# Varying a minibinder against mycothiol acetyltransferase

The starting design was a 69-residue minibinder that rested two helices against mycothiol acetyltransferase from Ferrimicrobium.

Target sequence: MPVRHANPGDALGIGTVHVVSWQAAYRGVLAQDYLDSLDPAQRGANWRRYLNGPLPHDESVFVAEVKPNNVLGFASVGQSRDANGVGELRCLYVTPEHWGEGIGRDLMSSSVDALVACGFREATLWVLDSNNRARKFYETSGWAVDQGAKQETIGGITVCEVRYRRTLA

Starting design: SKEEEDLEKIRIEIRYDVRKAKNEEDLEKVRKAGEEALREYGLGGKEEKVVEIVKDAAENQAIYRELTR

The predicted pose of the binder on its target:
Amino acid sequence: MPVRHANPGDALGIGTVHVVSWQAAYRGVLAQDYLDSLDPAQRGANWRRYLNGPLPHDESVFVAEVKPNNVLGFASVGQSRDANGVGELRCLYVTPEHWGEGIGRDLMSSSVDALVACGFREATLWVLDSNNRARKFYETSGWAVDQGAKQETIGGITVCEVRYRRTLA
Amino acid sequence: SKEEEDLEKIRIEIRYDVRKAKNEEDLEKVRKAGEEALREYGLGGKEEKVVEIVKDAAENQAIYRELTR
Repeated sequence: MPVRHANPGDALGIGTVHVVSWQAAYRGVLAQDYLDSLDPAQRGANWRRYLNGPLPHDESVFVAEVKPNNVLGFASVGQSRDANGVGELRCLYVTPEHWGEGIGRDLMSSSVDALVACGFREATLWVLDSNNRARKFYETSGWAVDQGAKQETIGGITVCEVRYRRTLA
Repeated sequence: SKEEEDLEKIRIEIRYDVRKAKNEEDLEKVRKAGEEALREYGLGGKEEKVVEIVKDAAENQAIYRELTR
């Protein structure tokens, strides 16, 4: 799957993938009325605002697409807020219809390469404790759960997130 | 232009620094560092531009937090 740097023109596609992936991955975990309220156009507008400005030197957004205007997945990387000198995989989402096709692996490869190119020697990510599909994917991608845990309130529901960590080449 | 290139470098640096800021004291440190960067690029006297850049970076930070929440 071709993976490239995102540009502002990708924002609606990114926002759409973001929303549909949350709706699929968190069904039965987050409140249904919260998931139903998520708006691809609004999420896309926020991605456009972010992508229109210059990004910090260690932030990158990638898209996977088969053809123009058909974004199937995206990833976002940057610096960790938890520790100096540590990278973070902040977003990695693939449209549900294309799960299991290696798109996530291709996005992960570009994300790790970008973090390495910035000089990070390790990176973290946060994932909902109950998201077993994502946890298995990260584990097979060379990430290991560490001792980090936190609670978040999302749509009125308290969820637990756990941290994964990976050594970078 | 050279000035535009130098201001863009300062904008990127300020956005990077704002990612780490946790309070107004941190933001003030970012603002002062941006003013020093202006002087190092030979743009002393253009401190109003740093004020605008920091305000824009703070708005960018709020969007970023929402997107990566």

Binder helix 1 lay along the target loop from Pro54 to Glu59. Helix 3 covered the target's helical residues Asn46, Trp47, Arg49 and Tyr50 and reached its strand residues Arg90 and Cys91. All structures and outcomes here were predicted computationally, and binding was never measured. Each round mutated the best design so far, called the parent.

## Round 1: Arg69→Val

The binder's terminal Arg69 only grazed target Thr153 and Ile154. Valine there was predicted to be damaging. The variant could not be placed reliably, which such faint contacts did not explain.

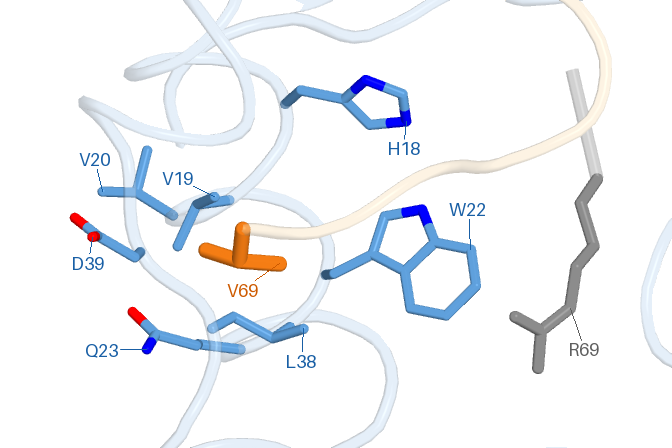
Arg69→Val overlaid on the parent's pose, old side chain gray and new orange, with target residues including His18, Trp22 and Leu38 in blue. Each close-up shows one of several predicted models, with close polar atoms joined by dashes; the discussion ignores those that don't recur across predictions.

## Round 2: Arg65→Tyr and Leu67→His

Binder Arg65 sat near the like-charged target Arg81, while Leu67 rested against target Asn46, Trp47 and Tyr50. The variant was a poorer predicted binder, with no dependable pose. Polar histidine may have suited that aromatic patch less well than leucine.

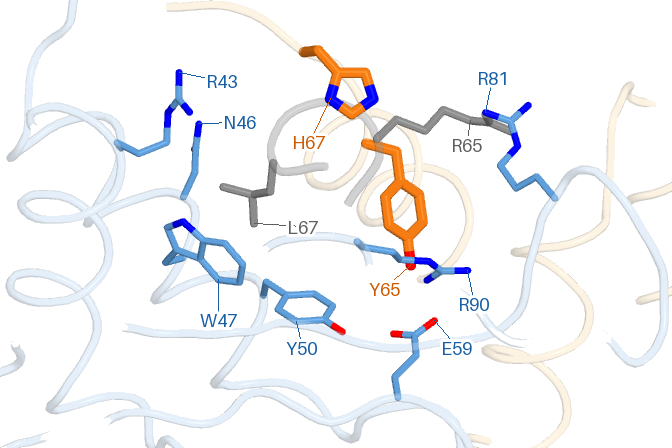
Arg65→Tyr and Leu67→His, overlaid near target Trp47, Tyr50 and Arg81.

## Round 3: Arg15→Val, Tyr64→Asn and Arg69→Val

Binder Arg15 hydrogen-bonded to the backbone of target Pro54, and Tyr64 to target Arg90; Arg69 was peripheral. Together, the mutations were expected to reduce affinity. Placement was uncertain, perhaps because shorter side chains could not reach those partners.

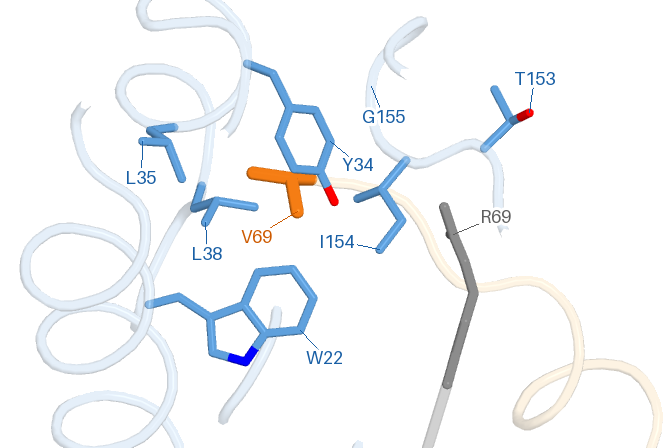
Arg69→Val, overlaid near target Trp22, Thr153 and Ile154.

## Round 4: Lys55→Leu and Leu67→Met

Binder Lys55 had no steady contact, whereas Leu67 covered the patch around target Trp47. The pair was predicted to be damaging, and no convincing pose emerged. Flexible methionine possibly fitted less snugly than branched leucine.

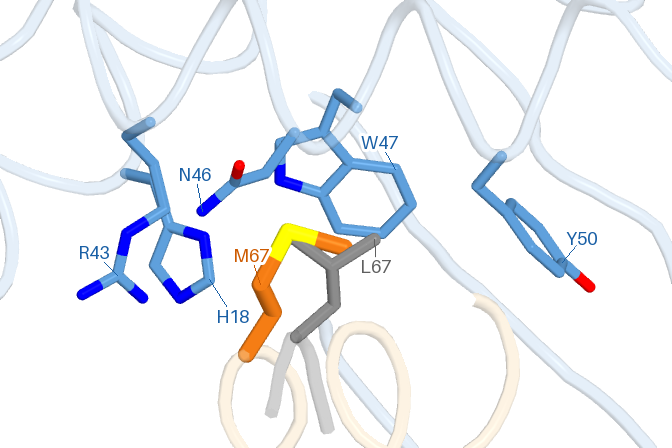
Leu67→Met beside target Asn46, Trp47 and Tyr50.

## Round 5: Glu8→Val, Lys20→Ile and Ile63→Gly

Binder Glu8 touched target Pro54, Lys20 met target Gln79, and Ile63 leaned on target Asn46 and Arg49. A poorer predicted binder resulted, its position unresolved. Glycine probably cost both packing and helix stability, although its effect was not isolated.

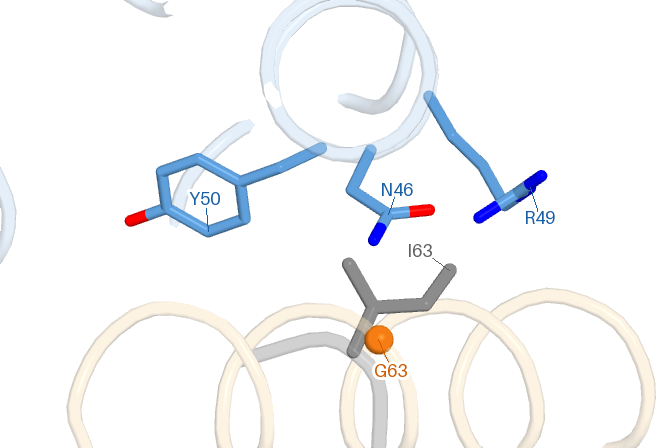
Ile63→Gly beside target Asn46, Arg49 and Tyr50.

## Round 6: Arg15→Gln, Tyr64→Phe and Leu67→Gln

Binder Arg15 contacted target Pro54, while Tyr64 and Leu67 shared target Tyr50. This combination was expected to reduce affinity and gave no reliable pose. Removing the tyrosine's hydrogen-bonding hydroxyl or the leucine's nonpolar surface could have contributed.

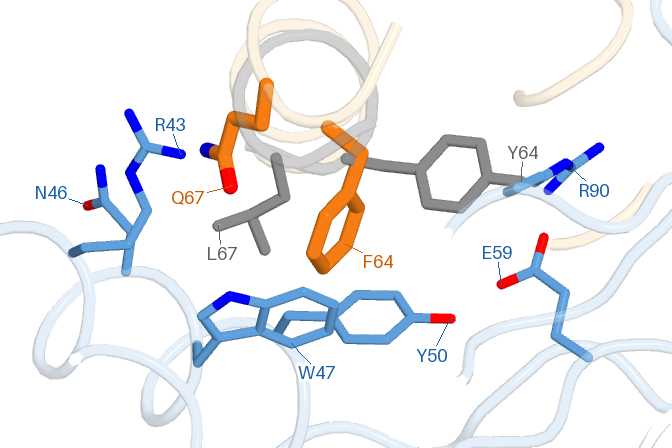
Tyr64→Phe and Leu67→Gln, overlaid near target Trp47, Tyr50 and Arg90.

## Round 7: Glu66→His

Binder Glu66 made no lasting contact with the target. Histidine was predicted to be damaging and left the placement doubtful. The contacts offered no explanation.

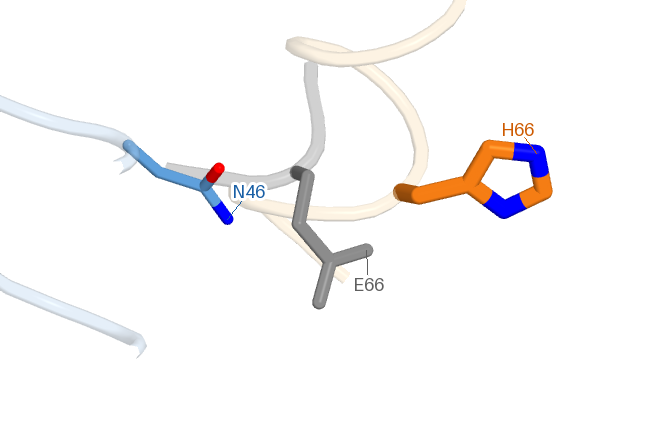
Glu66→His, overlaid near target Asn46.

## Round 8: Asn60→Trp and Tyr64→Asn

Binder Asn60 brushed target Tyr50, and Tyr64 nestled among target Tyr50, Glu59 and Arg90. The double mutant was a poorer predicted binder without a clear pose. Losing the tyrosine ring was a plausible cause, as was crowding by tryptophan.

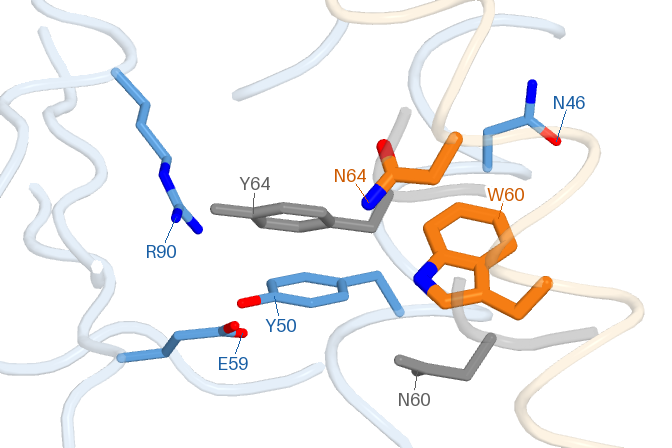
Asn60→Trp and Tyr64→Asn, overlaid near target Tyr50, Glu59 and Arg90.

## Round 9: Arg15→Tyr, Lys20→Arg and Val51→Thr

In the parent, still the starting design, Arg15 bonded to target Pro54, Lys20 touched target Gln79, and Val51 had no steady partner. The mutations were predicted to be advantageous, and all three were carried forward.

Binder Tyr15 packed against target Pro54, while Arg20 formed a salt bridge with target Asp58 and a hydrogen bond to target Gln79. Binder Thr51 stayed off the interface. Aromatic rings pack well on proline and arginine pairs well with carboxylates, so either change may have helped.

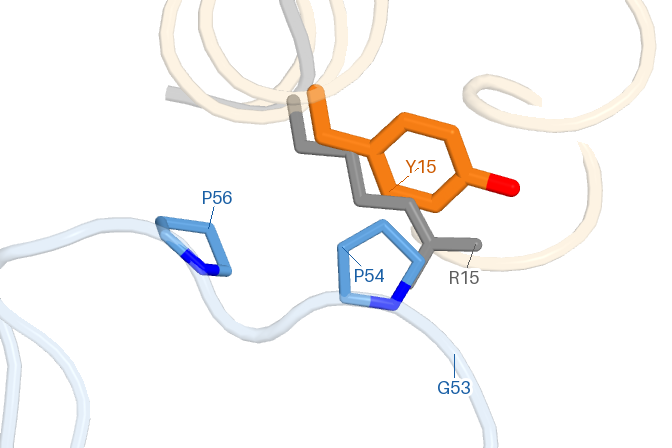
Arg15→Tyr beside target Gly53, Pro54 and Pro56.

## Round 10: Arg19→Ser and Thr51→Val

Binder Arg19 lay against target Pro56 and formed a salt bridge with target Glu59; Thr51 made no steady contact. The variant was a far better predicted binder and became the parent, with Val51 restored.

Binder Ser19 still touched target Pro56. Binder Gln61 now hydrogen-bonded to target Glu59, and Tyr64 gained packing on target Trp47 and a hydrogen bond to target Ser76, although Leu67 left target Tyr50. A smaller residue at position 19 may have let helix 3 settle more favorably, but Val51 could also have contributed.

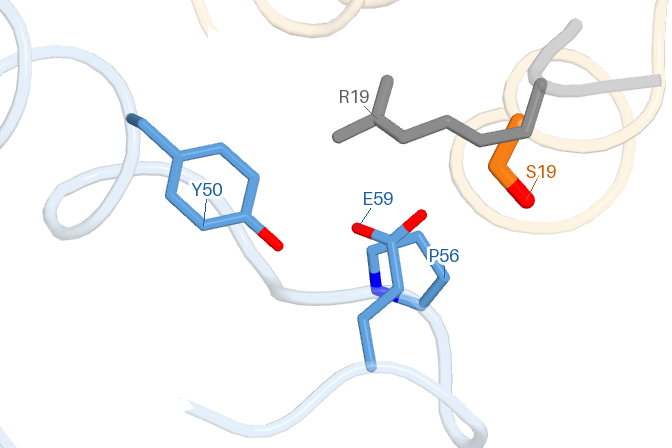
Arg19→Ser beside target Tyr50, Pro56 and Glu59.

## Round 11: Tyr16→Gly, Leu67→Phe and Thr68→Phe

Binder Tyr16 touched target Pro56 and His57, and Leu67 met target Arg43, Asn46 and Trp47. Binder Thr68 hydrogen-bonded to target Arg81 and contacted target Arg90 and Cys91. The set was predicted to be severely damaging, with no trustworthy pose. Two phenyl rings may have overfilled the site, and glycine may have loosened helix 1.

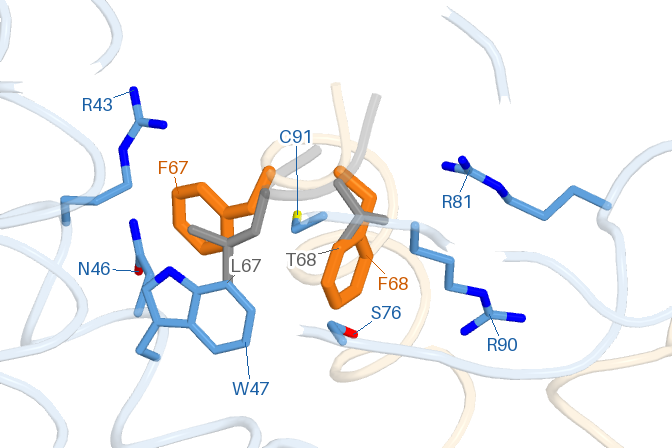
Leu67→Phe and Thr68→Phe beside target Trp47, Arg81, Arg90 and Cys91.

## Round 12: Arg65→Gln

Binder Arg65 packed against target Arg81, placing two positive charges close together. Glutamine was expected to reduce affinity. It kept that packing and hydrogen-bonded to target Arg90, but binder Tyr64 lost its own bond to that arginine and its contact with target Trp47. Those losses seemingly outweighed the new bonds and any relief from repulsion.

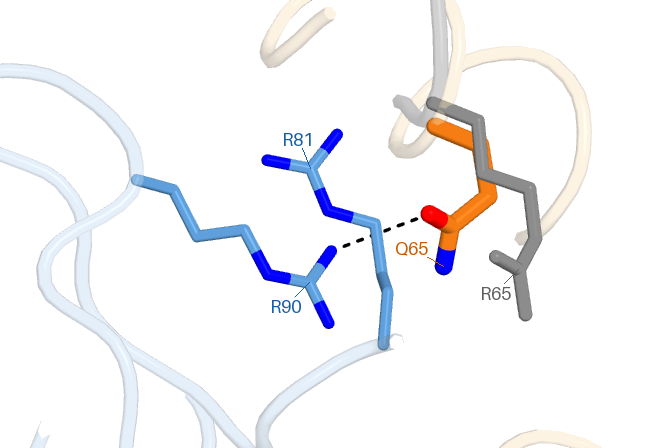
Arg65→Gln beside target Arg81 and Arg90.

## Round 13: Arg11→Asp

Binder Arg11 rested on target Pro54. Aspartate made a much poorer predicted binder. It scarcely reached the proline, suggesting that arginine's length mattered, though the charge reversal might have too.

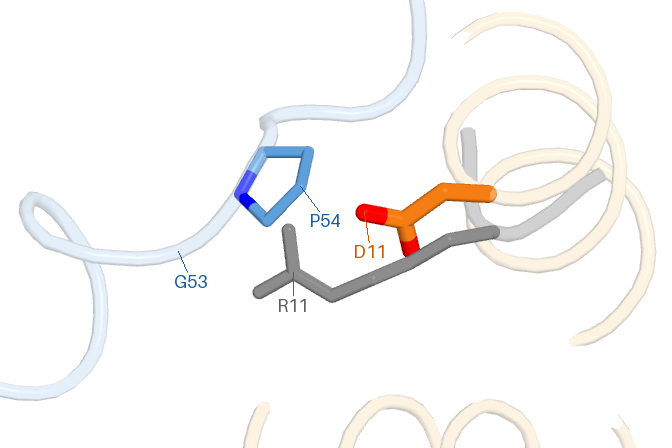
Arg11→Asp beside target Gly53 and Pro54.

## Round 14: Tyr15→Leu and Gln61→His

Binder Tyr15 covered target Gly53 and Pro54, and Gln61 hydrogen-bonded to target Glu59. The pair was expected to reduce affinity sharply. Leucine contacted target Pro54 and Pro56, while histidine only skimmed target Glu59. The missing aromatic face, the missing hydrogen bond or both were probably responsible.

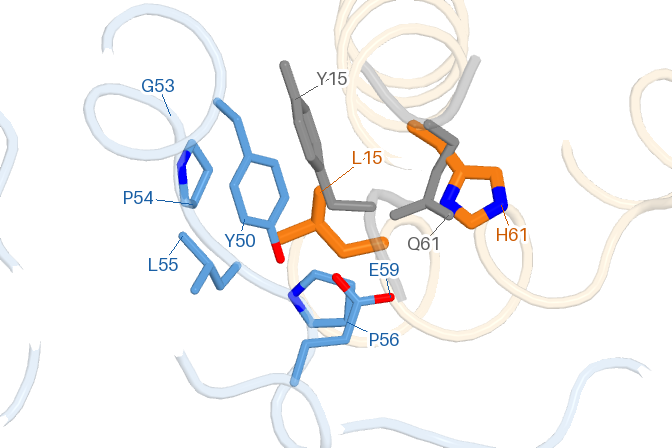
Tyr15→Leu and Gln61→His beside target Pro54, Pro56 and Glu59.

## Round 15: Ser19→Leu

Binder Ser19 sat against target Pro56. Leucine was predicted to be highly damaging, and the complex had no well-defined arrangement. Together with the arginine comparison, this suggested limited room at position 19.

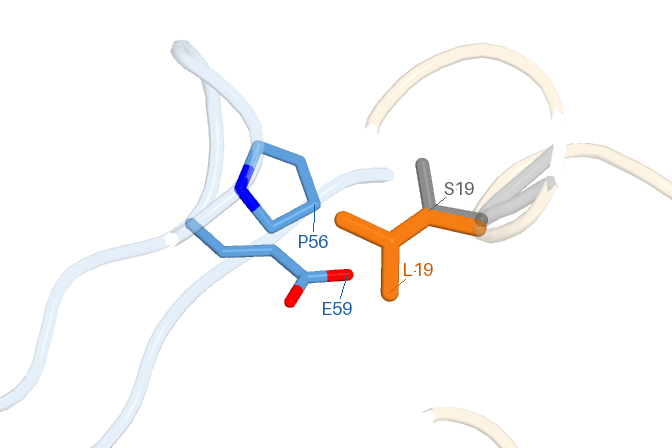
Ser19→Leu, overlaid near target Pro56 and Glu59.

## Round 16: Glu59→Tyr, Asn60→Val and Ile63→His

The binder's own Glu59 formed a salt bridge with target Arg49, Asn60 touched target Tyr50, and Ile63 met target Asn46 and Arg49. This variant was a far poorer predicted binder and could not be confidently positioned. Losing the charge pair and its neighboring packing was a likely reason.

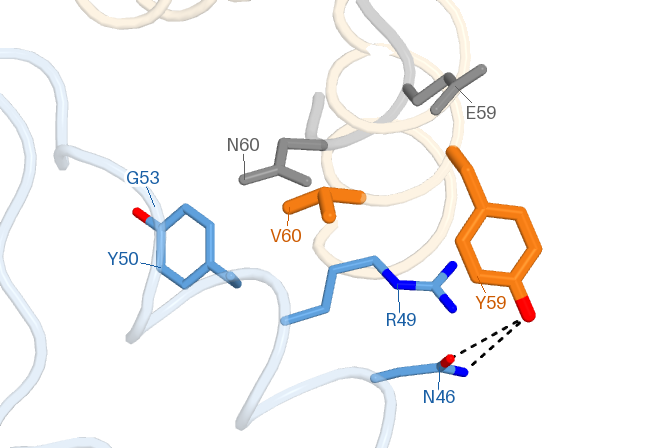
Binder Glu59→Tyr and Asn60→Val beside target Arg49 and Tyr50.

## Round 17: Lys22→His, Ile63→Val and Arg65→Leu

Binder Lys22 grazed target Asn84, Ile63 spanned target Asn46 and Arg49, and Arg65 contacted target Arg81. A large reduction in affinity was predicted. Histidine brushed target Arg81 and leucine packed against it, while valine retained only target Asn46. Lost packing on target Arg49 may have mattered, but no mutation was tested alone.

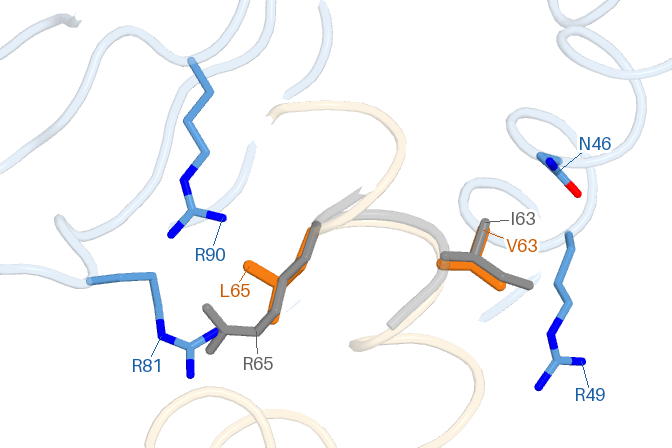
Ile63→Val and Arg65→Leu beside target Asn46, Arg49 and Arg81.

## Round 18: Tyr16→Asn

Binder Tyr16 lay against target Pro56 and His57. Asparagine was expected to enhance affinity and was kept. It preserved both contacts and hydrogen-bonded to the backbone of target His57, while binder Tyr64 gained a bond to the backbone of target Val77. A short amide probably suited the loop's exposed backbone better than a bulky ring.

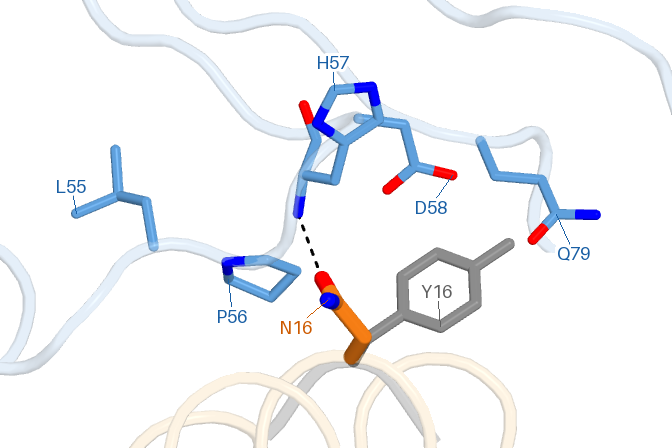
Tyr16→Asn beside target Pro56, His57 and Asp58.

## What this target wants from a binder

The round 18 variant was the best overall and a far better predicted binder than the start. It carried Arg15→Tyr, Tyr16→Asn, Arg19→Ser and Lys20→Arg, and its interface was modelled with confidence.

Final design: SKEEEDLEKIRIEIYNDVSRAKNEEDLEKVRKAGEEALREYGLGGKEEKVVEIVKDAAENQAIYRELTR

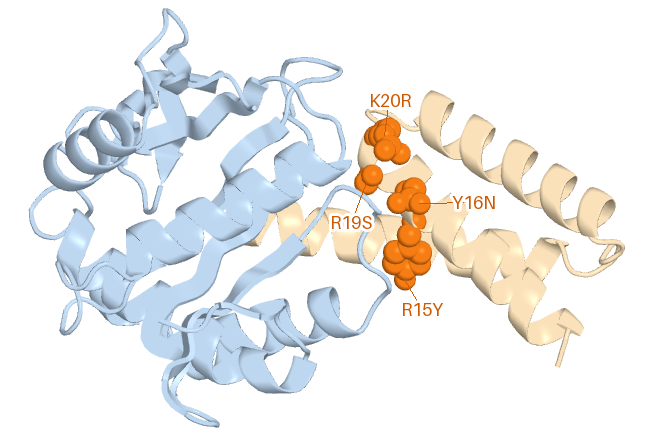
The final complex, with the target pale blue, the binder pale orange and side chains differing from the start as orange spheres.

On binder helix 1, the predictions favored long Arg11 and aromatic Tyr15 against target Pro54, a short hydrogen-bonding Asn16 at target His57, a small Ser19 beside target Pro56, and positive Arg20 facing target Asp58.

On helix 3, they favored keeping acidic Glu59 and nonpolar Ile63 at target Arg49, and the amide of Gln61 at target Glu59. Binder Tyr64 supplied both a ring for packing and a hydroxyl for hydrogen bonds, Leu67 covered target Trp47, and Arg65 and Thr68 met target Arg81. Many of these preferences rested on combined mutations and remained tentative.

The predictions argued against bulk at binder position 19, aspartate at 11, glutamine at 65 and histidine at 66. They also disfavored combinations that replaced Ile63, Tyr64 or Leu67, even with similar side chains.